# Shaping a minibinder for a DUF4143 protein

The target is a DUF4143 domain-containing protein from Sphingomonadales.

Target sequence: MLSADELYMRFYDRLEGDSPFLYHEVASVGFLASSAAMAGYLPMNEYDVFKKGKLDKRYKERGRADLWFDAGDRCYSFEFKRTRRPVTMGYLEDRLNSALEDINCIYSEEYHYAAACLVTVATEPKRIAVCQDFGRSRLVDFAYQIGPVEEPAFLFFRLKV

Starting binder: MSEADKKIDEIFDKYADWNIARVSVEDIKDEEQREELIEMLEDTLLFLYGLLEGSPEYDRENYEIKPFVFLVDEDGEEVEPIVVAARKKES

Folding the sequences together gives this model.
Amino acid sequence: MLSADELYMRFYDRLEGDSPFLYHEVASVGFLASSAAMAGYLPMNEYDVFKKGKLDKRYKERGRADLWFDAGDRCYSFEFKRTRRPVTMGYLEDRLNSALEDINCIYSEEYHYAAACLVTVATEPKRIAVCQDFGRSRLVDFAYQIGPVEEPAFLFFRLKV
Amino acid sequence: MSEADKKIDEIFDKYADWNIARVSVEDIKDEEQREELIEMLEDTLLFLYGLLEGSPEYDRENYEIKPFVFLVDEDGEEVEPIVVAARKKES
């Protein structure tokens, strides 16, 4: 089975240096769904969930989670953000917190576990260093790096606790 | 460098060939709550590595898992880093 890195490298090679993470957020979520399906999980994009009411949080409203997974005896709900500009740790923190705010709006009955994810591509050494520092910081619970060494892609996860 | 960062770095050094995840939580005072968070972190680590590495064998039967829990004081607040390290069992 293909790993996420192997799948990403096939896109990178065939798209002559482009990738789902460089295209847009929906493509980035779609890439992760494809990676999950290849690993034997059941992903669903734009999964219908109940959320806290925008005008009155005591009411439930119908909404969507960016990505939902059935992993057997557990299900996960994820919210995503993408940035093309991993320029500072503060900017990355703001983007990841935005995804966490989205996940905090979903009722806990919709999942066993939930997480926010920020995806980005670093295209120069200074931005690579920023992403590596961010991934090791206390602001990120789990970080993963894929893609070519000179233009790596990063996934940063923050668990809802 | 904070005390929490130093302890986490020691785990990264000792378990350099393991897959590691962590979470830092404030105000955990209940052992049951702490155990639930450890289980969540372990389950999530195995799920994410199974997904990202293309390995559907993410269960505890195939993976060796070691949790580490610390209690540290940072700037007058108690912080409890939880670190989980996992690796695939050798055949």

All structures and outcomes here are computed rather than measured, so each verdict on binding is a prediction from a modelled interface.

## The second helix and first strand

Q: Binder E53 hydrogen-bonds to and rests against target Y144, while binder Y58 grazes target Y41. What does E53I+Y58L do?

A: Predicted binding is weaker, so the starting design remains the current lead. Binder L58 packs against target Y41, but I53 only brushes target S3. Losing glutamate's hydrogen bond may matter, although binder N19 picks one up with target Y144.

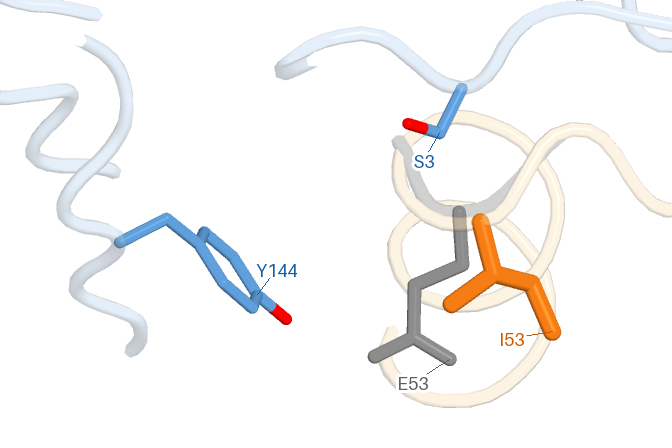
E53I near target S3 and Y144, with the old side chain gray, the new one orange and target residues blue. Only one of the repeated predictions is pictured each time, with dashes for its possible hydrogen bonds; the text goes by what most predictions agree on, which may be fewer bonds.

Q: Binder L51 lies against target A36, Y41 and F69, and binder P56 skims target M1 and A39. How does L51H+P56S fare?

A: The modelled interface deteriorates. The histidine hydrogen-bonds to target S35 and nearby backbone but leaves F69, suggesting that polar bonds repay lost hydrophobic packing poorly here.

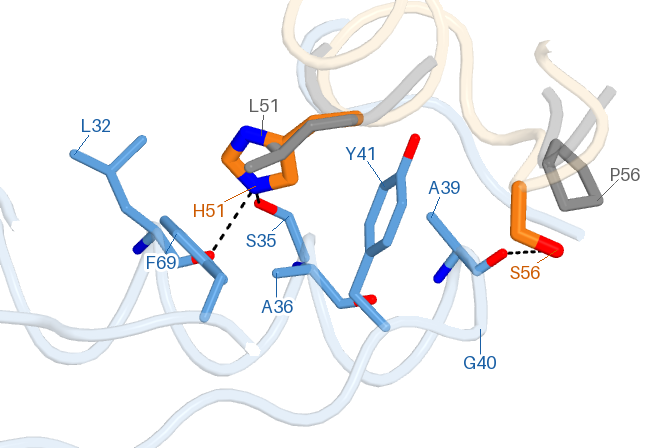
L51H+P56S beside target L32, S35, A36, Y41 and F69.

Q: On the first strand, binder R22 bonds to the backbone of target R136, S137 and D141. Binder S2 and L46 graze target R138 and Y41, respectively. What follows from S2Y+R22N+L46W?

A: Predicted binding is far weaker, and no reliable bound arrangement emerges. Asparagine may be too short to replace arginine, or the tryptophan too bulky.

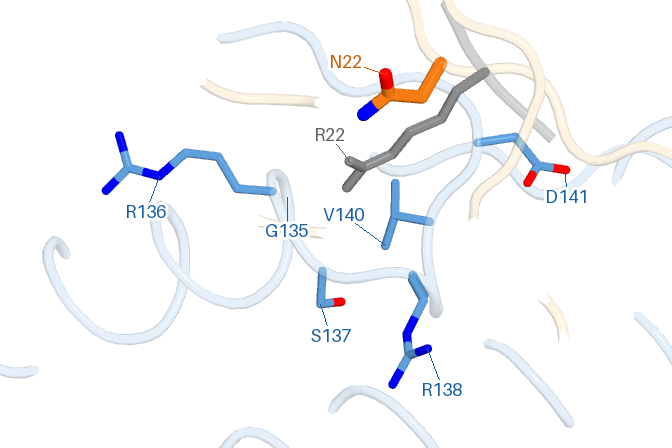
R22N overlaid on the earlier pose, near target R136, S137 and D141.

Q: Binder I20 brushes target F142, while binder E53 and Y58 face target Y144 and Y41. What about I20L+E53M+Y58F?

A: This step is predicted to weaken binding. Like isoleucine, methionine gives up target Y144, again suggesting a role for glutamate's hydrogen bond.

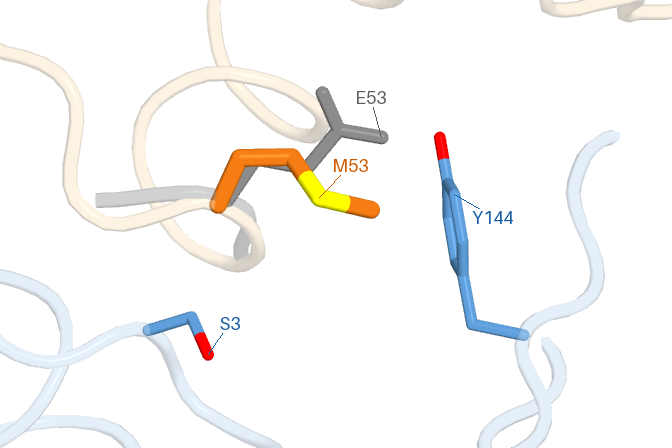
E53M with target S3 and Y144.

Q: In the second helix, binder F47 nestles among target Y41, F69, A71, Y76 and F78, and binder G50 skims target A39 and Y41. What does F47N+G50E bring?

A: The modelled interface deteriorates sharply, leaving the binder's placement uncertain. Removing a ring from an aromatic pocket and adding charge beside it could each be costly.

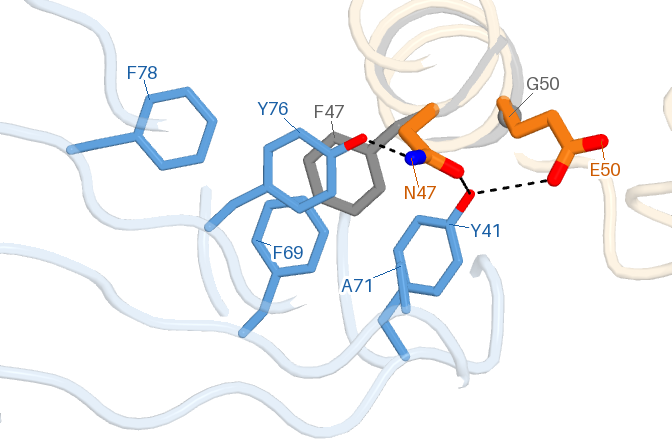
F47N+G50E by target Y41, F69, Y76 and F78.

Q: Binder M40 and T44 share target L159, while binder L52 meets target A4, F142 and Y144. How does M40Y+T44L+L52Y compare?

A: Predicted binding is much weaker, with no dependable docking. Every replacement adds bulk, so crowding is plausible.

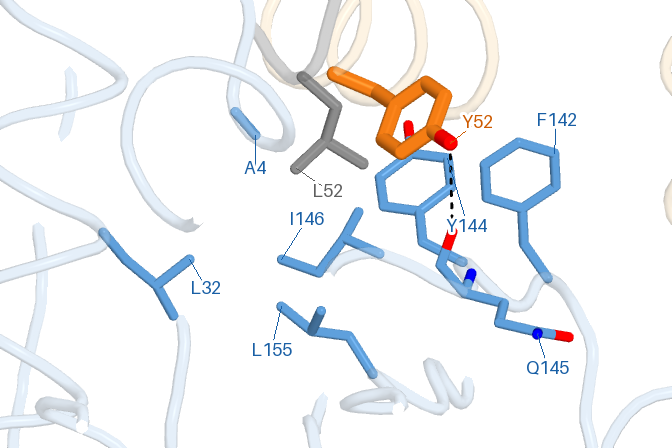
L52Y among target A4, F142 and Y144.

## The first helix and the hydrophobic face

Q: Binder D5 forms a salt bridge with target R138, binder V23 grazes target D141 and V161, and binder Q33 has no lasting partner. What does D5E+V23L+Q33E do?

A: The modelled interface improves, and this becomes the current lead. Binder L23 and V25 pack against target V161. The original bridge fades, but binder D9 pairs with target R136. Either gain could contribute.

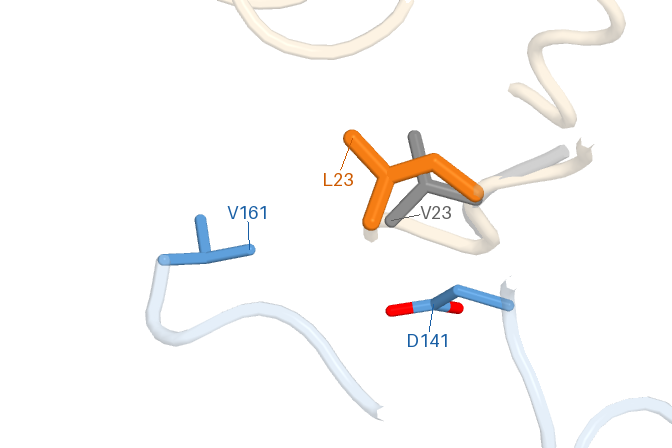
V23L beside target D141 and V161.

Q: Binder M40 covers target Y113 and L159, and binder Y49 and L52 cover target F142 and Y144. What happens with M40P+Y49A+L52K?

A: It is predicted to weaken binding greatly. The proline loses target L159, and both alanine and lysine lose F142. Reduced hydrophobic cover is a likely cause, and proline may also strain the helix.

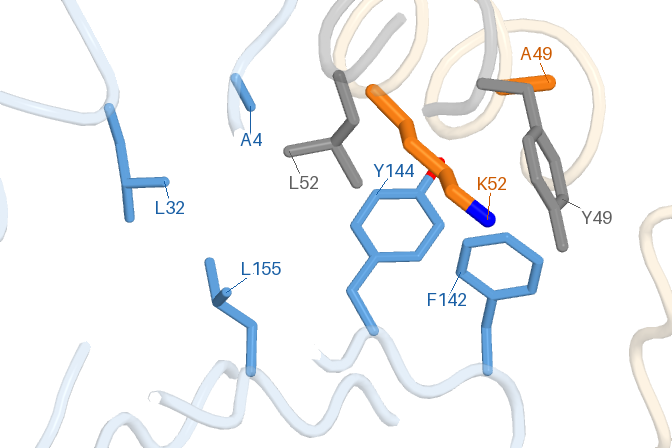
Y49A+L52K near target A4, F142 and Y144.

Q: Binder F12, in the first helix, leans on target R136, while binder Y58 now lacks a steady contact. What comes of F12Y+Y58F?

A: Predicted binding is stronger, and both replacements carry forward. Binder Y12 keeps target R136, and binder F58 settles against target Y41. That ring packing may help, though Y58F also appears in an earlier losing combination and is never tested alone.

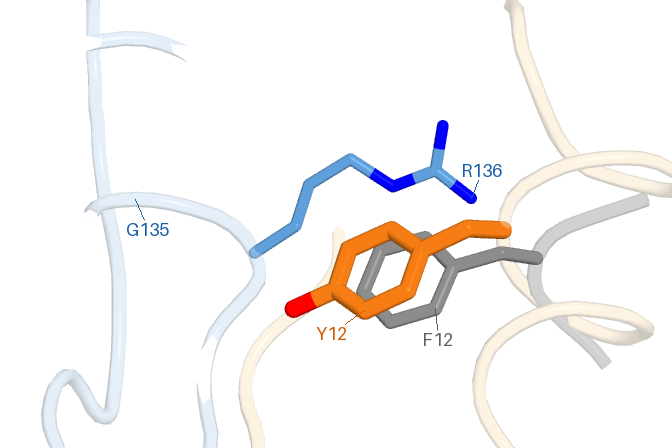
F12Y next to target G135 and R136.

Q: Binder N19 rests on target F142, binder L46 skims target Y41, and binder E80 has no regular target partner. What about N19A+L46I+E80Y?

A: This step is predicted to strengthen binding and becomes the current lead. None of the new side chains holds a target contact, so the cause is unclear. Elsewhere, binder S24 gains hydrogen bonds to target D141, while binder E39 loses its bridge to target R74.

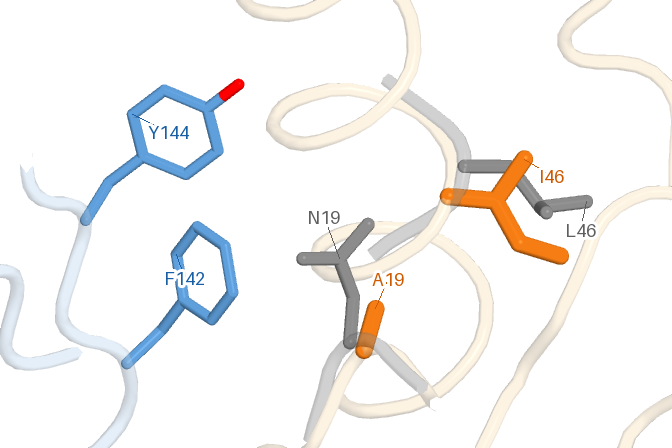
N19A+L46I with target F142 and Y144.

## The aromatic pocket and its surroundings

Q: Binder D9 pairs with target R136, binder L48 sits against target F78, F142 and F157, and binder E57 has no stable contact. How does D9R+L48F+E57S fare?

A: The modelled interface deteriorates markedly. Phenylalanine keeps leucine's partners, but the salt bridge disappears. Positive charge near target R136 may be unfavorable, and the larger ring may fit poorly.

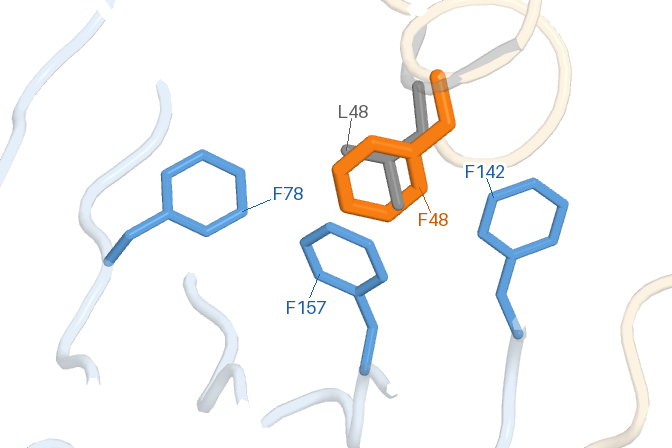
L48F against target F78, F142 and F157.

Q: Binder I46 makes no steady contact, while its neighbors F47 and L48 fill the target's aromatic patch. What does I46G+F47Y+L48F do?

A: Predicted binding is far weaker, without a trustworthy complex. Glycine may loosen the helix, and the added hydroxyl and ring may overfill the pocket.

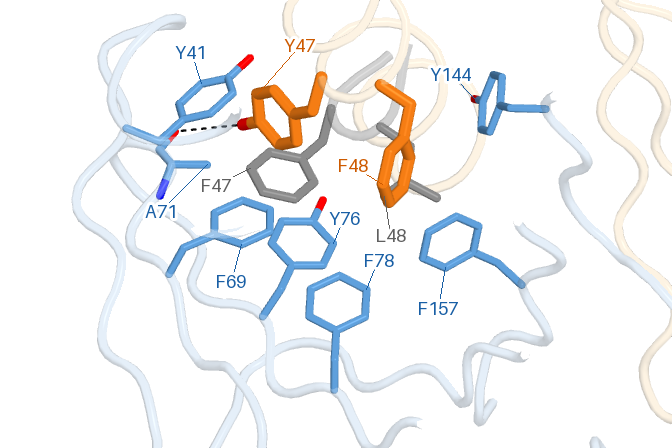
F47Y+L48F among target Y41, F69, F78 and F157.

Q: Binder E39 grazes target Y113, and binder G54, in a loop, skims the target's N-terminus. What follows from E39Q+G54M?

A: The modelled interface deteriorates. Methionine packs widely, reaching target L2, A4, L7 and M38, yet binder D13 loses target R136 and binder Y49 loses target Y144. Perhaps the loop needs glycine's flexibility.

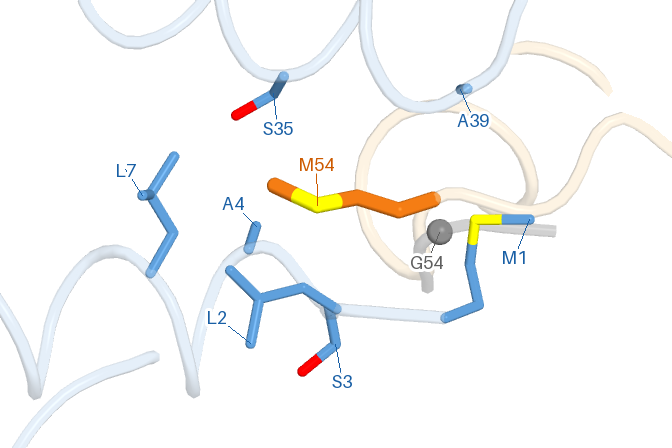
G54M near target L2, S3, A4, L7 and S35.

Q: Binder Y12 and D13 engage target R136 through packing and a salt bridge, and binder L52 meets target A4 and Y144. What about Y12H+D13F+L52I?

A: Predicted binding is much weaker, and the binder finds no convincing position. The lost charge pair or isoleucine's branching near the backbone could be responsible.

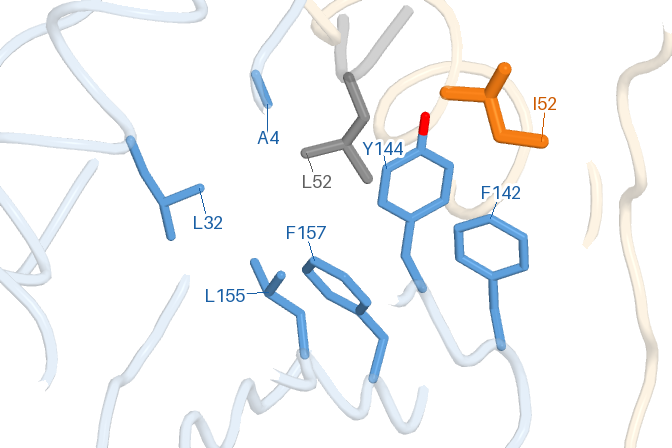
L52I overlaid on the earlier pose, near target A4, F142 and Y144.

Q: Binder S24 hydrogen-bonds to target D141, and binder D43 links to target R74, Y76 and Y113. How does S24L+D43E compare?

A: Predicted binding is essentially unchanged, and the current lead stays. Glutamate preserves the links to target R74 and Y113, while leucine trades target D141 for packing on R138. Gains and losses seem to balance.

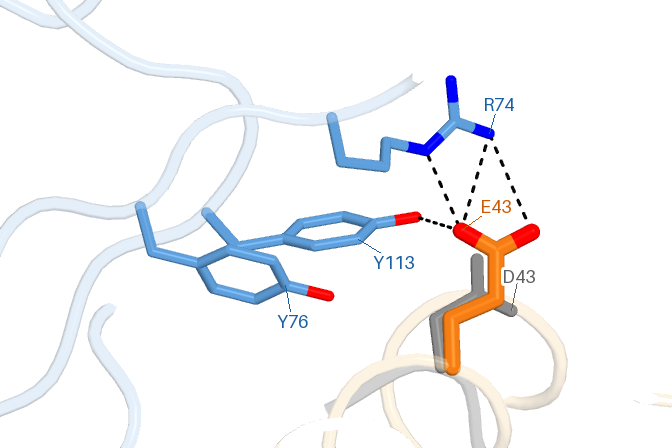
D43E with target R74, Y76 and Y113.

Q: Binder L41 brushes target L159, and binder F47 occupies the aromatic pocket. What does L41M+F47I bring?

A: It is predicted to weaken binding severely. Methionine packs against target D141 and L159, but isoleucine misses target F78, and the salt bridges to target R136 vanish. An underfilled pocket may shift the whole binder.

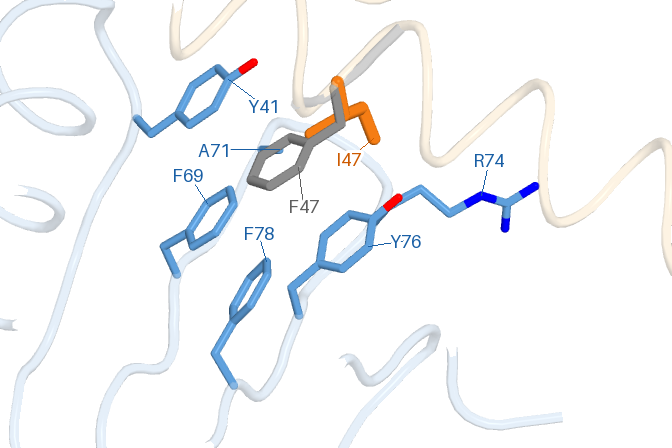
F47I among target Y41, F69, Y76 and F78.

## The whole interface

The best design combines D5E+V23L+Q33E, F12Y+Y58F and N19A+L46I+E80Y. Its interface is confidently modelled, and predicted binding is far stronger than at the start.

Final binder: MSEAEKKIDEIYDKYADWAIARLSVEDIKDEEEREELIEMLEDTLIFLYGLLEGSPEFDRENYEIKPFVFLVDEDGEEVYPIVVAARKKES

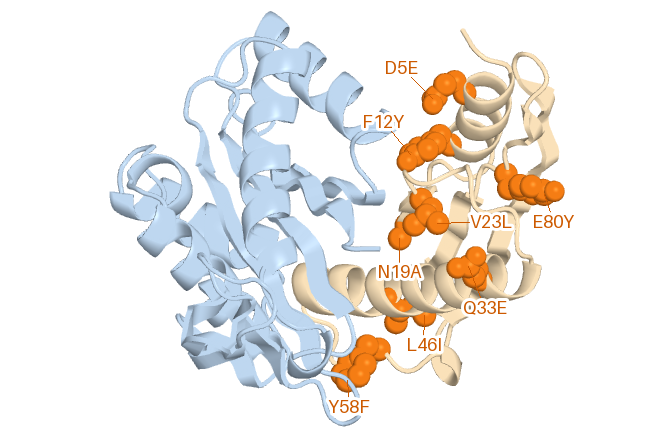
The final complex, with the target pale blue, the binder pale orange and changed side chains as orange spheres.

The predictions favor a hydrophobic helix laid across the target's aromatic surface: phenylalanine at binder position 47, leucines at 48, 51 and 52, and M40, T44 and Y49 alongside. Binder F58 adds a ring against target Y41.

Around this core they favor matched polar groups. Acidic binder D9 and D13 and aromatic Y12 meet target R136, binder R22 bonds to target backbone, an acid at binder position 43 pairs with target R74, and binder E53 bonds to target Y144.

No replacement is tested alone, so the cautions are inferences: avoid resizing the core side chains or making them polar, putting proline or glycine into the second helix, and removing the acids facing target R136.